# Mutating a nanobody against human OTULIN

The target is the OTU domain of the human ubiquitin thioesterase otulin.

Target sequence: TSIRRVRGDNYCALRATLFQAMSQAVGLPPWLQDPELMLLPEKLISKYNWIKQWKLGLKFDGKNEDLVDKIKESLTLLRKKWAGLAEMRTAEARQIACDELFTNEAEEYSLYEAVKFLMLNRAIELYNDKEKGKEVPFFSVLLFARDTSNDPGQLLRNHLNQVGHTGGLEQVEMFLLAYAVRHTIQVYRLSKYNTEEFITVYPTDPPKDWPVVTLIAEDDRHYNIPVRV

Starting nanobody, numbered sequentially rather than by an antibody scheme: QVQLVETGGGLVQPGGSLRLSCTASGFSSSFEGLHWVRQAPGKGLEWLSGIFGRSGQKFYADSVKGRFTISRDNAKNTLYLQMNSLQPDDTAVYFCAKSNFPMPFGGFDYWGQGTQVTVSS

Modelled complex:
């Protein structure tokens, strides 16, 4: 098995995860088919005004006239591209299409905004569930146990806004990513070969119905993709 | 063989401070996934703080945020917990625990023997 190298920028975890999920396309995930998904940006931004502090990751001219519309466009693009890949008959065709997609900066960066929004939505849901006394996964306790992310507003300002700009995903955000796209992320850590840490799974006790994507990590921040020959 | 050894417990008056140490030995992996957990008399385990990830991010439970500070010394393979403004309900056995990452609901992979902290007037 060979390795497809992912660009070593601050998007590599998002890129590698989306590449794997979309190139495996067994169908459009139910959460992506949900008609209420396209209502979610307006609903969240109207309820949580602090979401307007969102920092778009594209080298857009800085004109953010309507954040709701920009996020809806990104979600629409994610749905469109995923659906198109799911219609392809062979893994080779899907991988070629993903290669083209993830070298098109305008499109790939738009997809990352969609995923970051899904991550924020999931973080808000987990935070609110804990406030209501519901049982939550422990990673969500950790997510809000940092002095830089005591609540979802701080998570946005200090962490999600930095993804693609000044930083990438930390390990707790990898759990959040898995929950946001409802995929189990399995990482082979090459530097940890022959140790207990060789394979890391996000989430640790994954729902059985979540599809599995496999990544290869050379360190804690750089993620690559296994290639089947 | 992995060993975690806690020191620094003792008796302190309310409002006082203590510094706990945990020395890790018997493994070559990085200092990742080290945590402090306590058990008050007759109660379950309570996670307090952790440090993990390559950047050394620090995590605190709400019950100790602002009063406790976690830190590490990689050269000495030692984890520290600085405990300030201690109150009688902080009385517990304090454990150092290691998880490969992240801390799963099923518990930690390695535990120390614990060190007693008693806060009493």
């Amino acid at each position: 098995t060979s390795i497809r190298r992912v660009r070593g920028d601050n998007y590599c975890a998002l890129r590698a995860t989306l590449f794997q999920a979309m190139s495996q396309a067994v169908g459009l995930p139910p959460w992506l088919q949900d008609p209420e998904l396209m209502l979610l940006p307006e609903k969240l931004i109207s309820k949580y005004n602090w979401i307007k502090q969102w920092k778009l990751g594209l080298k857009f001219d800085g004109k953010n006239e309507d954040l709701v519309d920009k996020i809806k466009e990104s979600l629409t693009l994610l749905r469109k591209k995923w659906a198109g890949l799911a219609e392809m008959r062979t893994a080779e065709a899907r991988q070629i299409a993903c290669d083209e997609l993830f070298t098109n900066e305008a499109e790939e960066y738009s997809l990352y905004e969609a995923v970051k929004f899904l991550m924020l939505n999931r973080a808000i849901e987990l935070y609110n569930d804990k406030e209501k006394g519901k049982e939550v996964p422990f990673f969500s306790v950790l997510l809000f146990a940092r002095d830089t992310s005591n609540d979802p507003g701080q998570l946005l300002r200090n962490h999600l806004n930095q993804v693609g700009h000044t930083g990438g995903l930390e390990q707790v955000e990898m759990f959040l990513l898995a929950y946001a796209v409802r995929h189990t992320i399995q990482v082979y850590r090459l530097s940890k070969y022959n140790t207990e840490e060789f394979i890391t799974v996000y989430p640790t006790d994954p729902p059985k119905d979540w599809p599995v994507v496999t990544l290869i990590a050379e360190d804690d921040r750089h993620y690559n993709i296994p290639v089947r020959v | 063989q992995v060993q975690l050894v806690e020191t620094g417990g003792g008796l302190v008056q309310p409002g006082g401070s203590l510094r706990l140490s945990c020395t890790a030995s018997g493994f070559s992996s990085s200092f990742e996934g080290l945590h402090w957990v306590r058990q008050a008399p007759g109660k379950g385990l309570e996670w307090l703080s952790g440090i993990f990830g390559r950047s050394g991010q620090k995590f605190y439970a709400d019950s100790v945020k602002g009063r406790f500070t976690i830190s590490r010394d990689n050269a000495k393979n030692t984890l520290y917990l600085q405990m300030n403004s201690l109150q009688p309900d902080d009385t517990a056995v304090y454990f150092c625990a290691k998880s490969n990452f992240p801390m799963p609901f099923g518990g930690f992979d390695y535990w120390g023997q614990g060190t007693q902290v008693t806060v009493s007037s």

All structures and outcomes here are computed predictions, untested by experiment.

## 1. S29D

What does an acid at CDR1 position 29 do?

Result: The ranking hardly moves. Ser29 grazed the target's Glu197, and Asp29 only brushes its Lys192, probably too lightly for the opposite charges to matter. The starting design remains the baseline.

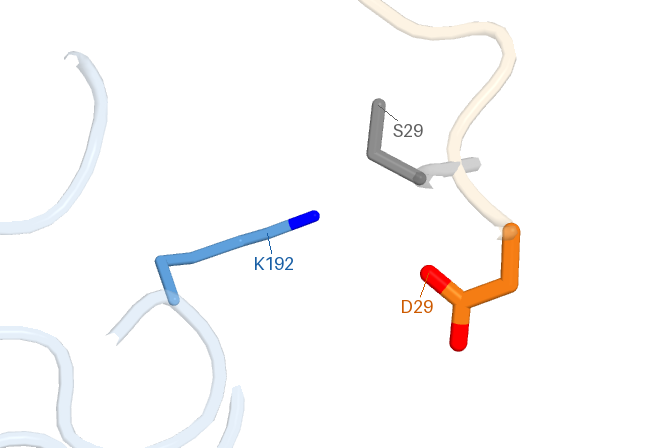
S29D near target Lys192, with the old side chain gray, the new one orange and the target blue. Throughout, dashed lines are the polar contacts of just the one model drawn; the text goes by what most predictions agree on, which may be fewer bonds.

## 2. R54D

How does a charge reversal in CDR2 fare?

Result: It ranks level with the baseline and is not kept. Like Arg54, Asp54 rests against target Asp220, now pairing like charges. New CDR1 contacts with target Glu197 may offset this and the loss of CDR2 hydrogen bonds.

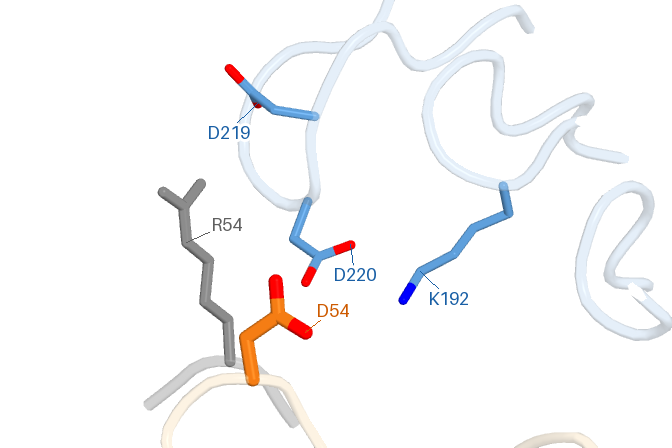
R54D with target Lys192, Asp219 and Asp220.

## 3. P102D

What happens when Pro102 in CDR3 becomes aspartate?

Result: The mutation is predicted to destabilize the complex and is dropped. Proline lay against the target's helical Phe175. Aspartate instead meets the target loop at Pro203 and hydrogen-bonds to the backbone of Thr204 and Asp205. The nanobody shifts and loses CDR2 contacts, which may outweigh the new bonds.

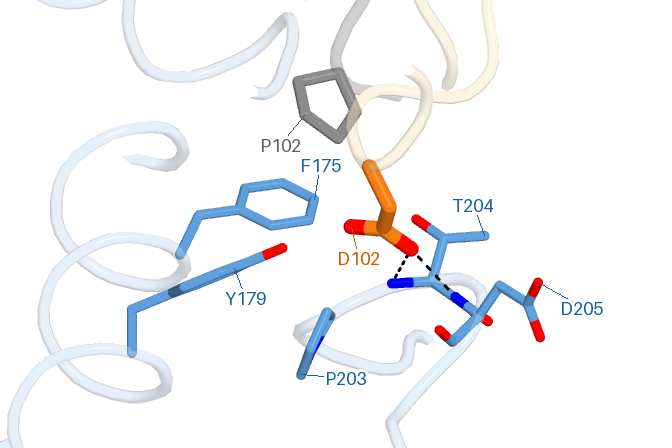
P102D with target Phe175, Pro203, Thr204 and Asp205.

## 4. S55G

Does removing the side chain of Ser55 in CDR2 matter?

Result: Predicted stability is about the same, and the baseline stands. Serine's hydrogen bond to target Glu170 disappears, and glycine finds no lasting partner. The binder resettles, and new contacts from its Phe31 may compensate.

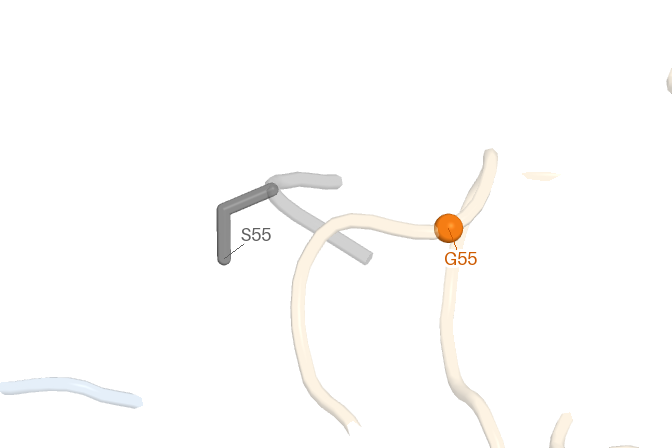
S55G, with no target residue near enough to draw.

## 5. S29F and P102D

What if Asp102 in CDR3 is paired with an aromatic residue in CDR1?

Result: The pair ranks slightly higher and becomes the baseline. In a shifted pose, Asp102 again trades target Phe175 for the backbone of Thr204 and Asp205, while binder His35 reaches target Phe138. Since P102D alone ranks lower, Phe29 seems to help in this pairing, but it has no stable target contact to explain how.

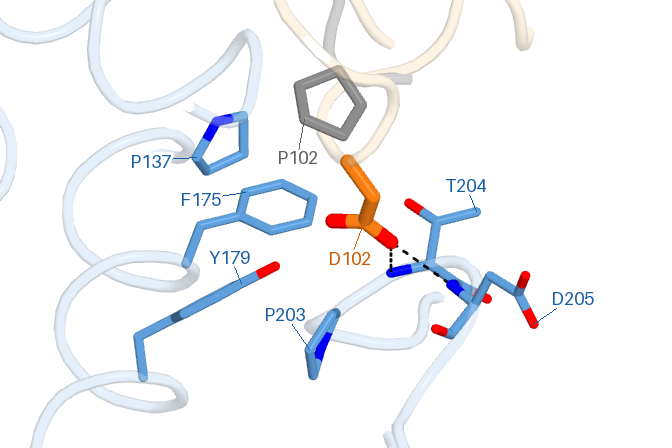
P102D in the double mutant, with target Phe175, Pro203, Thr204 and Asp205.

## 6. E32K and P104A

How do lysine in CDR1 and alanine in CDR3 fare together?

Result: They rank lower and are discarded. Glu32 had no regular partner, whereas Lys32 forms a salt bridge with target Glu196. Position 104 leaves target Glu135 for Phe139, Val172 and Phe175. These contacts look attractive, but the binder moves and its His35 loses target Phe138. Neither mutation can be blamed alone.

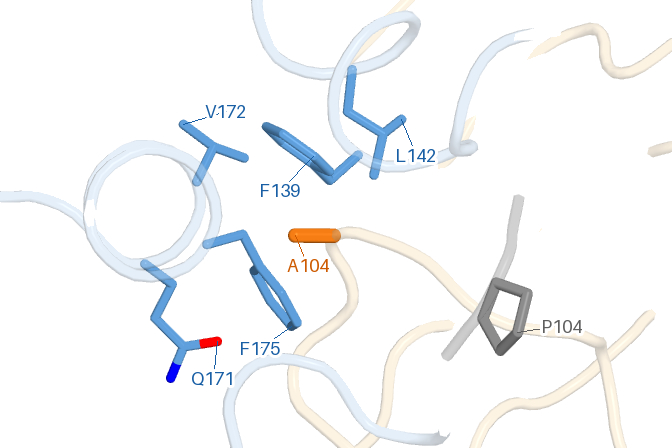
P104A with target Phe139, Leu142, Val172 and Phe175.

## 7. F52M and D102G

What follows from methionine in CDR2 and glycine in CDR3?

Result: The complex is predicted to be less stable, so the baseline holds. Phe52 leaned on target Leu142, but Met52 only skims Gln171. Gly102 gives up aspartate's hydrogen bonds to the target loop, and the pose changes. Either loss could be responsible.

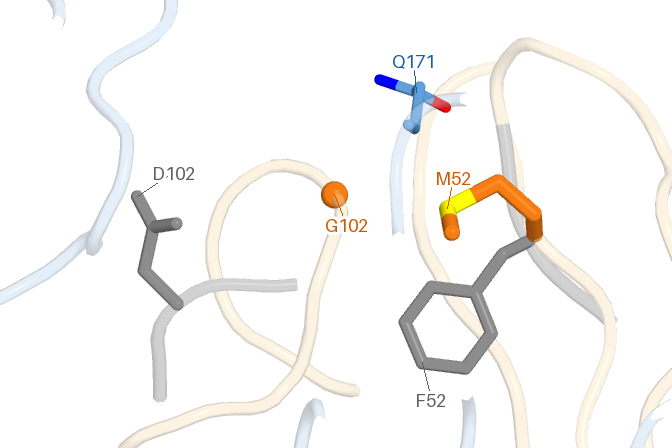
D102G and F52M with target Gln171.

## 8. F101M

Can methionine stand in for Phe101 in CDR3?

Result: The design ranks lower, and Phe101 stays. In the baseline it nestles among target Phe139, Leu142, Val172 and Phe175, with backbone hydrogen bonds to Phe138 and Phe139. Met101 lies instead against the target's polar Gln171 and Glu197 as the binder shifts. A rigid ring probably fills the hydrophobic patch better than a flexible chain.

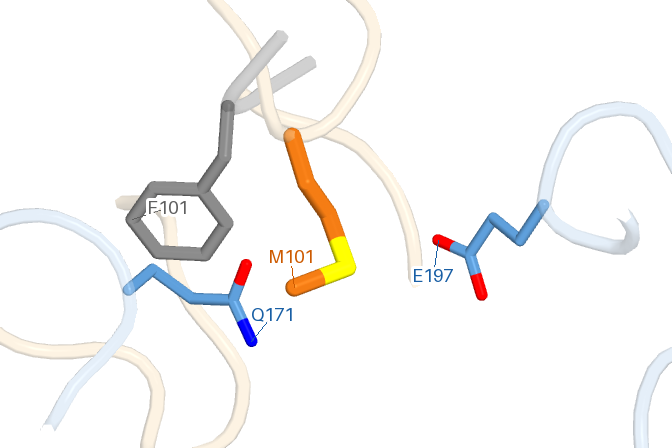
F101M with target Gln171 and Glu197.

## 9. M103I

What does a branched side chain do at CDR3 position 103?

Result: It is predicted to destabilize the complex and is set aside. Met103 made a backbone hydrogen bond with target Phe138. Ile103 loses that bond, gains one to target Thor204 and, in an altered pose, contacts much of the patch that binder Phe101 occupies in the baseline. Branching near the backbone may disturb the loop's shape.

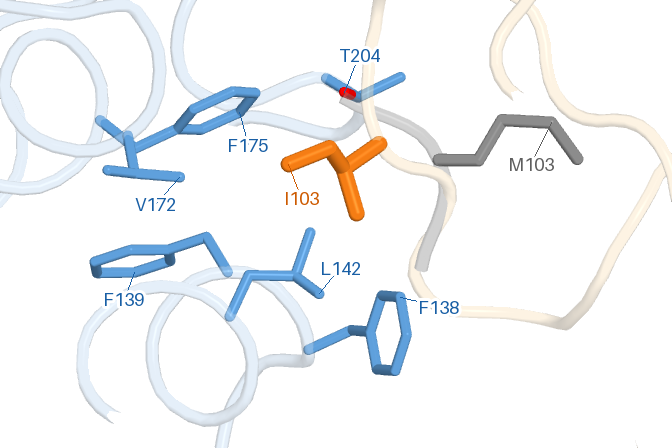
M103I with target Phe138, Phe139, Leu142, Phe175 and Thr204.

## 10. E32K and D102G

How does Lys32 in CDR1 combine with Gly102 in CDR3?

Result: The combination ranks lower and is not adopted. Position 32 goes from no lasting contact to a glancing one with target Thr204, while Gly102 again loses the loop hydrogen bonds. Both steps containing D102G rank lower, suggesting that aspartate matters, though neither isolates it.

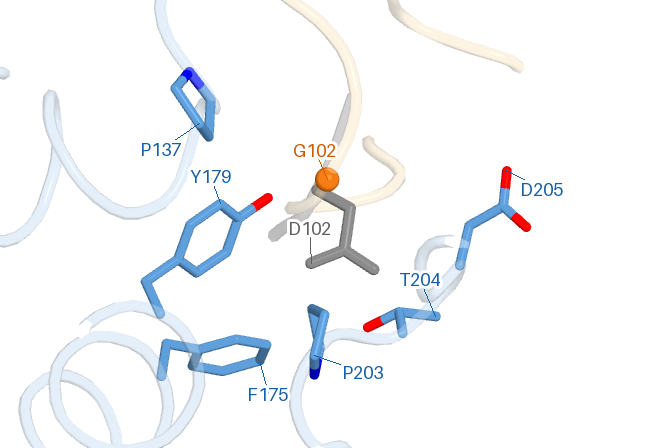
D102G with target Pro137, Tyr179, Thr204 and Asp205.

## 11. F31H

What changes when Phe31 in CDR1 becomes histidine?

Result: The mutation is predicted to stabilize the complex and joins the baseline. Both rings rest on target Glu197, and no other contact changes, so the contacts leave the gain unexplained. A polar ring may simply suit an acidic neighbour better.

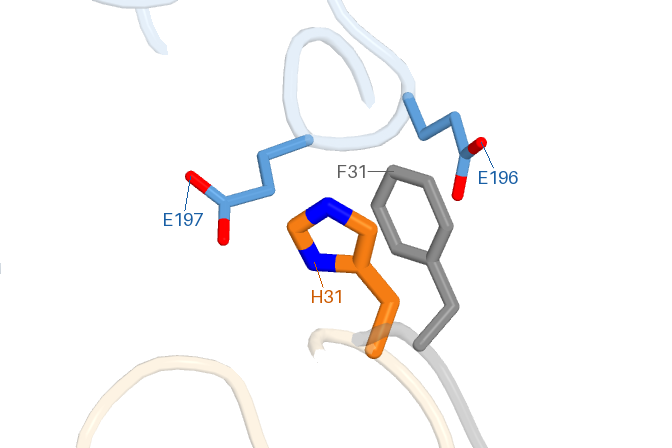
F31H with target Glu196 and Glu197.

## 12. G107F

What is the effect of phenylalanine at CDR3 position 107?

Result: The design ranks far lower and is dropped. Gly107 only grazed target Phe138, and the mutant cannot be placed reliably on the target. The loop may need glycine's small size or backbone freedom.

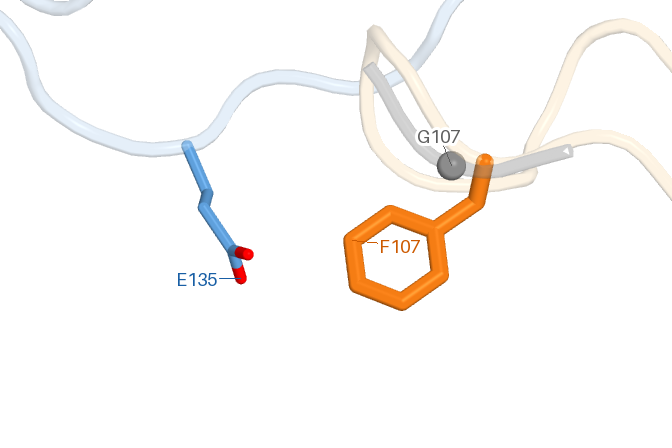
G107F with target Glu135.

## 13. P104I

How does isoleucine compare with Pro104 in CDR3?

Result: It is predicted to destabilize the complex greatly, so proline stays. Pro104 sat against target Glu135, but the mutant's modelled pose is too uncertain to interpret. Proline's constrained backbone may hold CDR3 in shape.

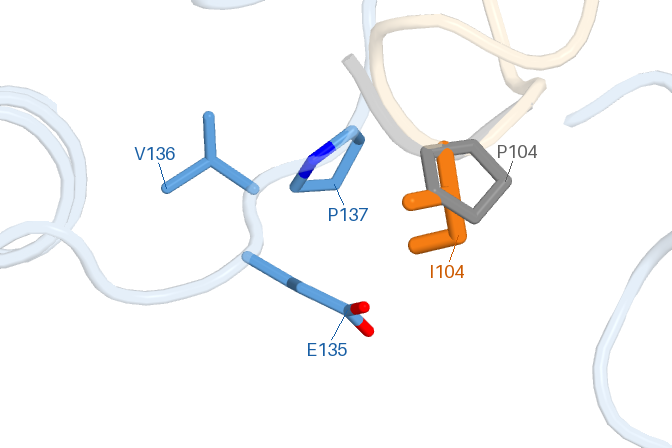
P104I with target Glu135, Val136 and Pro137.

## 14. P104Y

What about tyrosine at the same position?

Result: This also ranks far lower, leaving the baseline unchanged. Tyr104 lies on target Val136 and Pro137 instead of Glu135. Binder His35 loses target Phe138, and binder Glu32 nears the target's like-charged Glu196 and Glu197. Every design replacing Pro104 ranks lower, consistent with a role in shaping the loop.

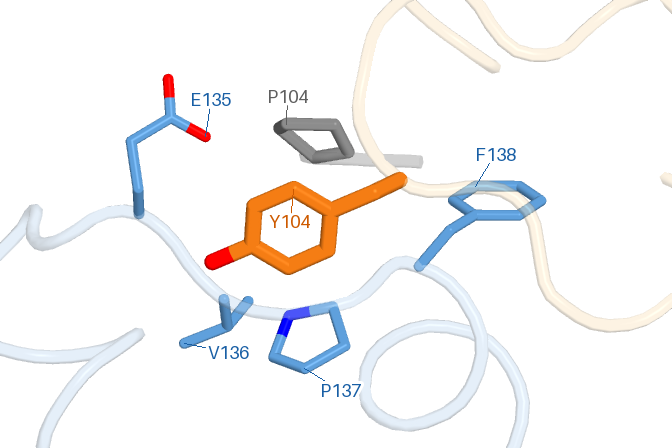
P104Y with target Glu135, Val136, Pro137 and Phe138.

## 15. F59I

What happens when Phe59 in CDR2 becomes isoleucine?

Result: The design ranks higher and becomes the baseline. Phe59 spanned target Leu142, Ala145, Arg146 and Val172. Ile59 keeps only Leu142, and the binder's framework Trp47 also leaves that helix. In exchange, binder Ser30 and His31 hydrogen-bond to target Gln171, and His31 reaches target Phe175. The smaller side chain may let CDR1 settle closer.

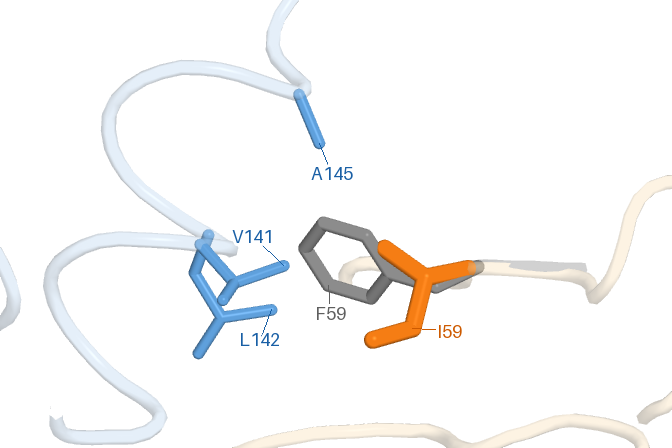
F59I with target Val141, Leu142 and Ala145.

## What the target wants

The best design carries S29F, F31H, F59I and P102D. It ranks far higher than the start, with a confidently predicted interface.

Final sequence: QVQLVETGGGLVQPGGSLRLSCTASGFSFSHEGLHWVRQAPGKGLEWLSGIFGRSGQKIYADSVKGRFTISRDNAKNTLYLQMNSLQPDDTAVYFCAKSNFDMPFGGFDYWGQGTQVTVSS

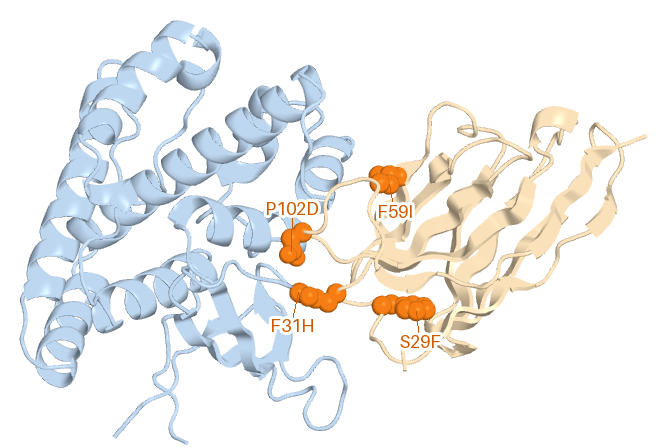
The final complex, with the target pale blue, the binder pale orange and the mutated side chains as orange spheres.

The predictions favor hydrophobic cover for the target's helical Phe138, Phe139, Leu142, Val172 and Phe175. On the binder, that means aromatic Phe101, supported by His35, Phe52, a compact Ile59 and an unbranched Met103. The backbones of binder Phe101, Met103 and Phe105 add hydrogen bonds along the target stretch from Val136 to Phe139.

Around this core they favor polar groups: binder Asp102 against the target's Thr204 and Asp205, binder His31 beside target Gln171, and CDR1 serines at target Glu197. The single changes tried at binder positions 29, 54 and 55 make little difference to the starting design.

They disfavor replacing the binder's Pro104, adding bulk at Gly107, or putting methionine at 101 or isoleucine at 103. New local contacts are not enough when a mutation unsettles the rest of the modelled interface.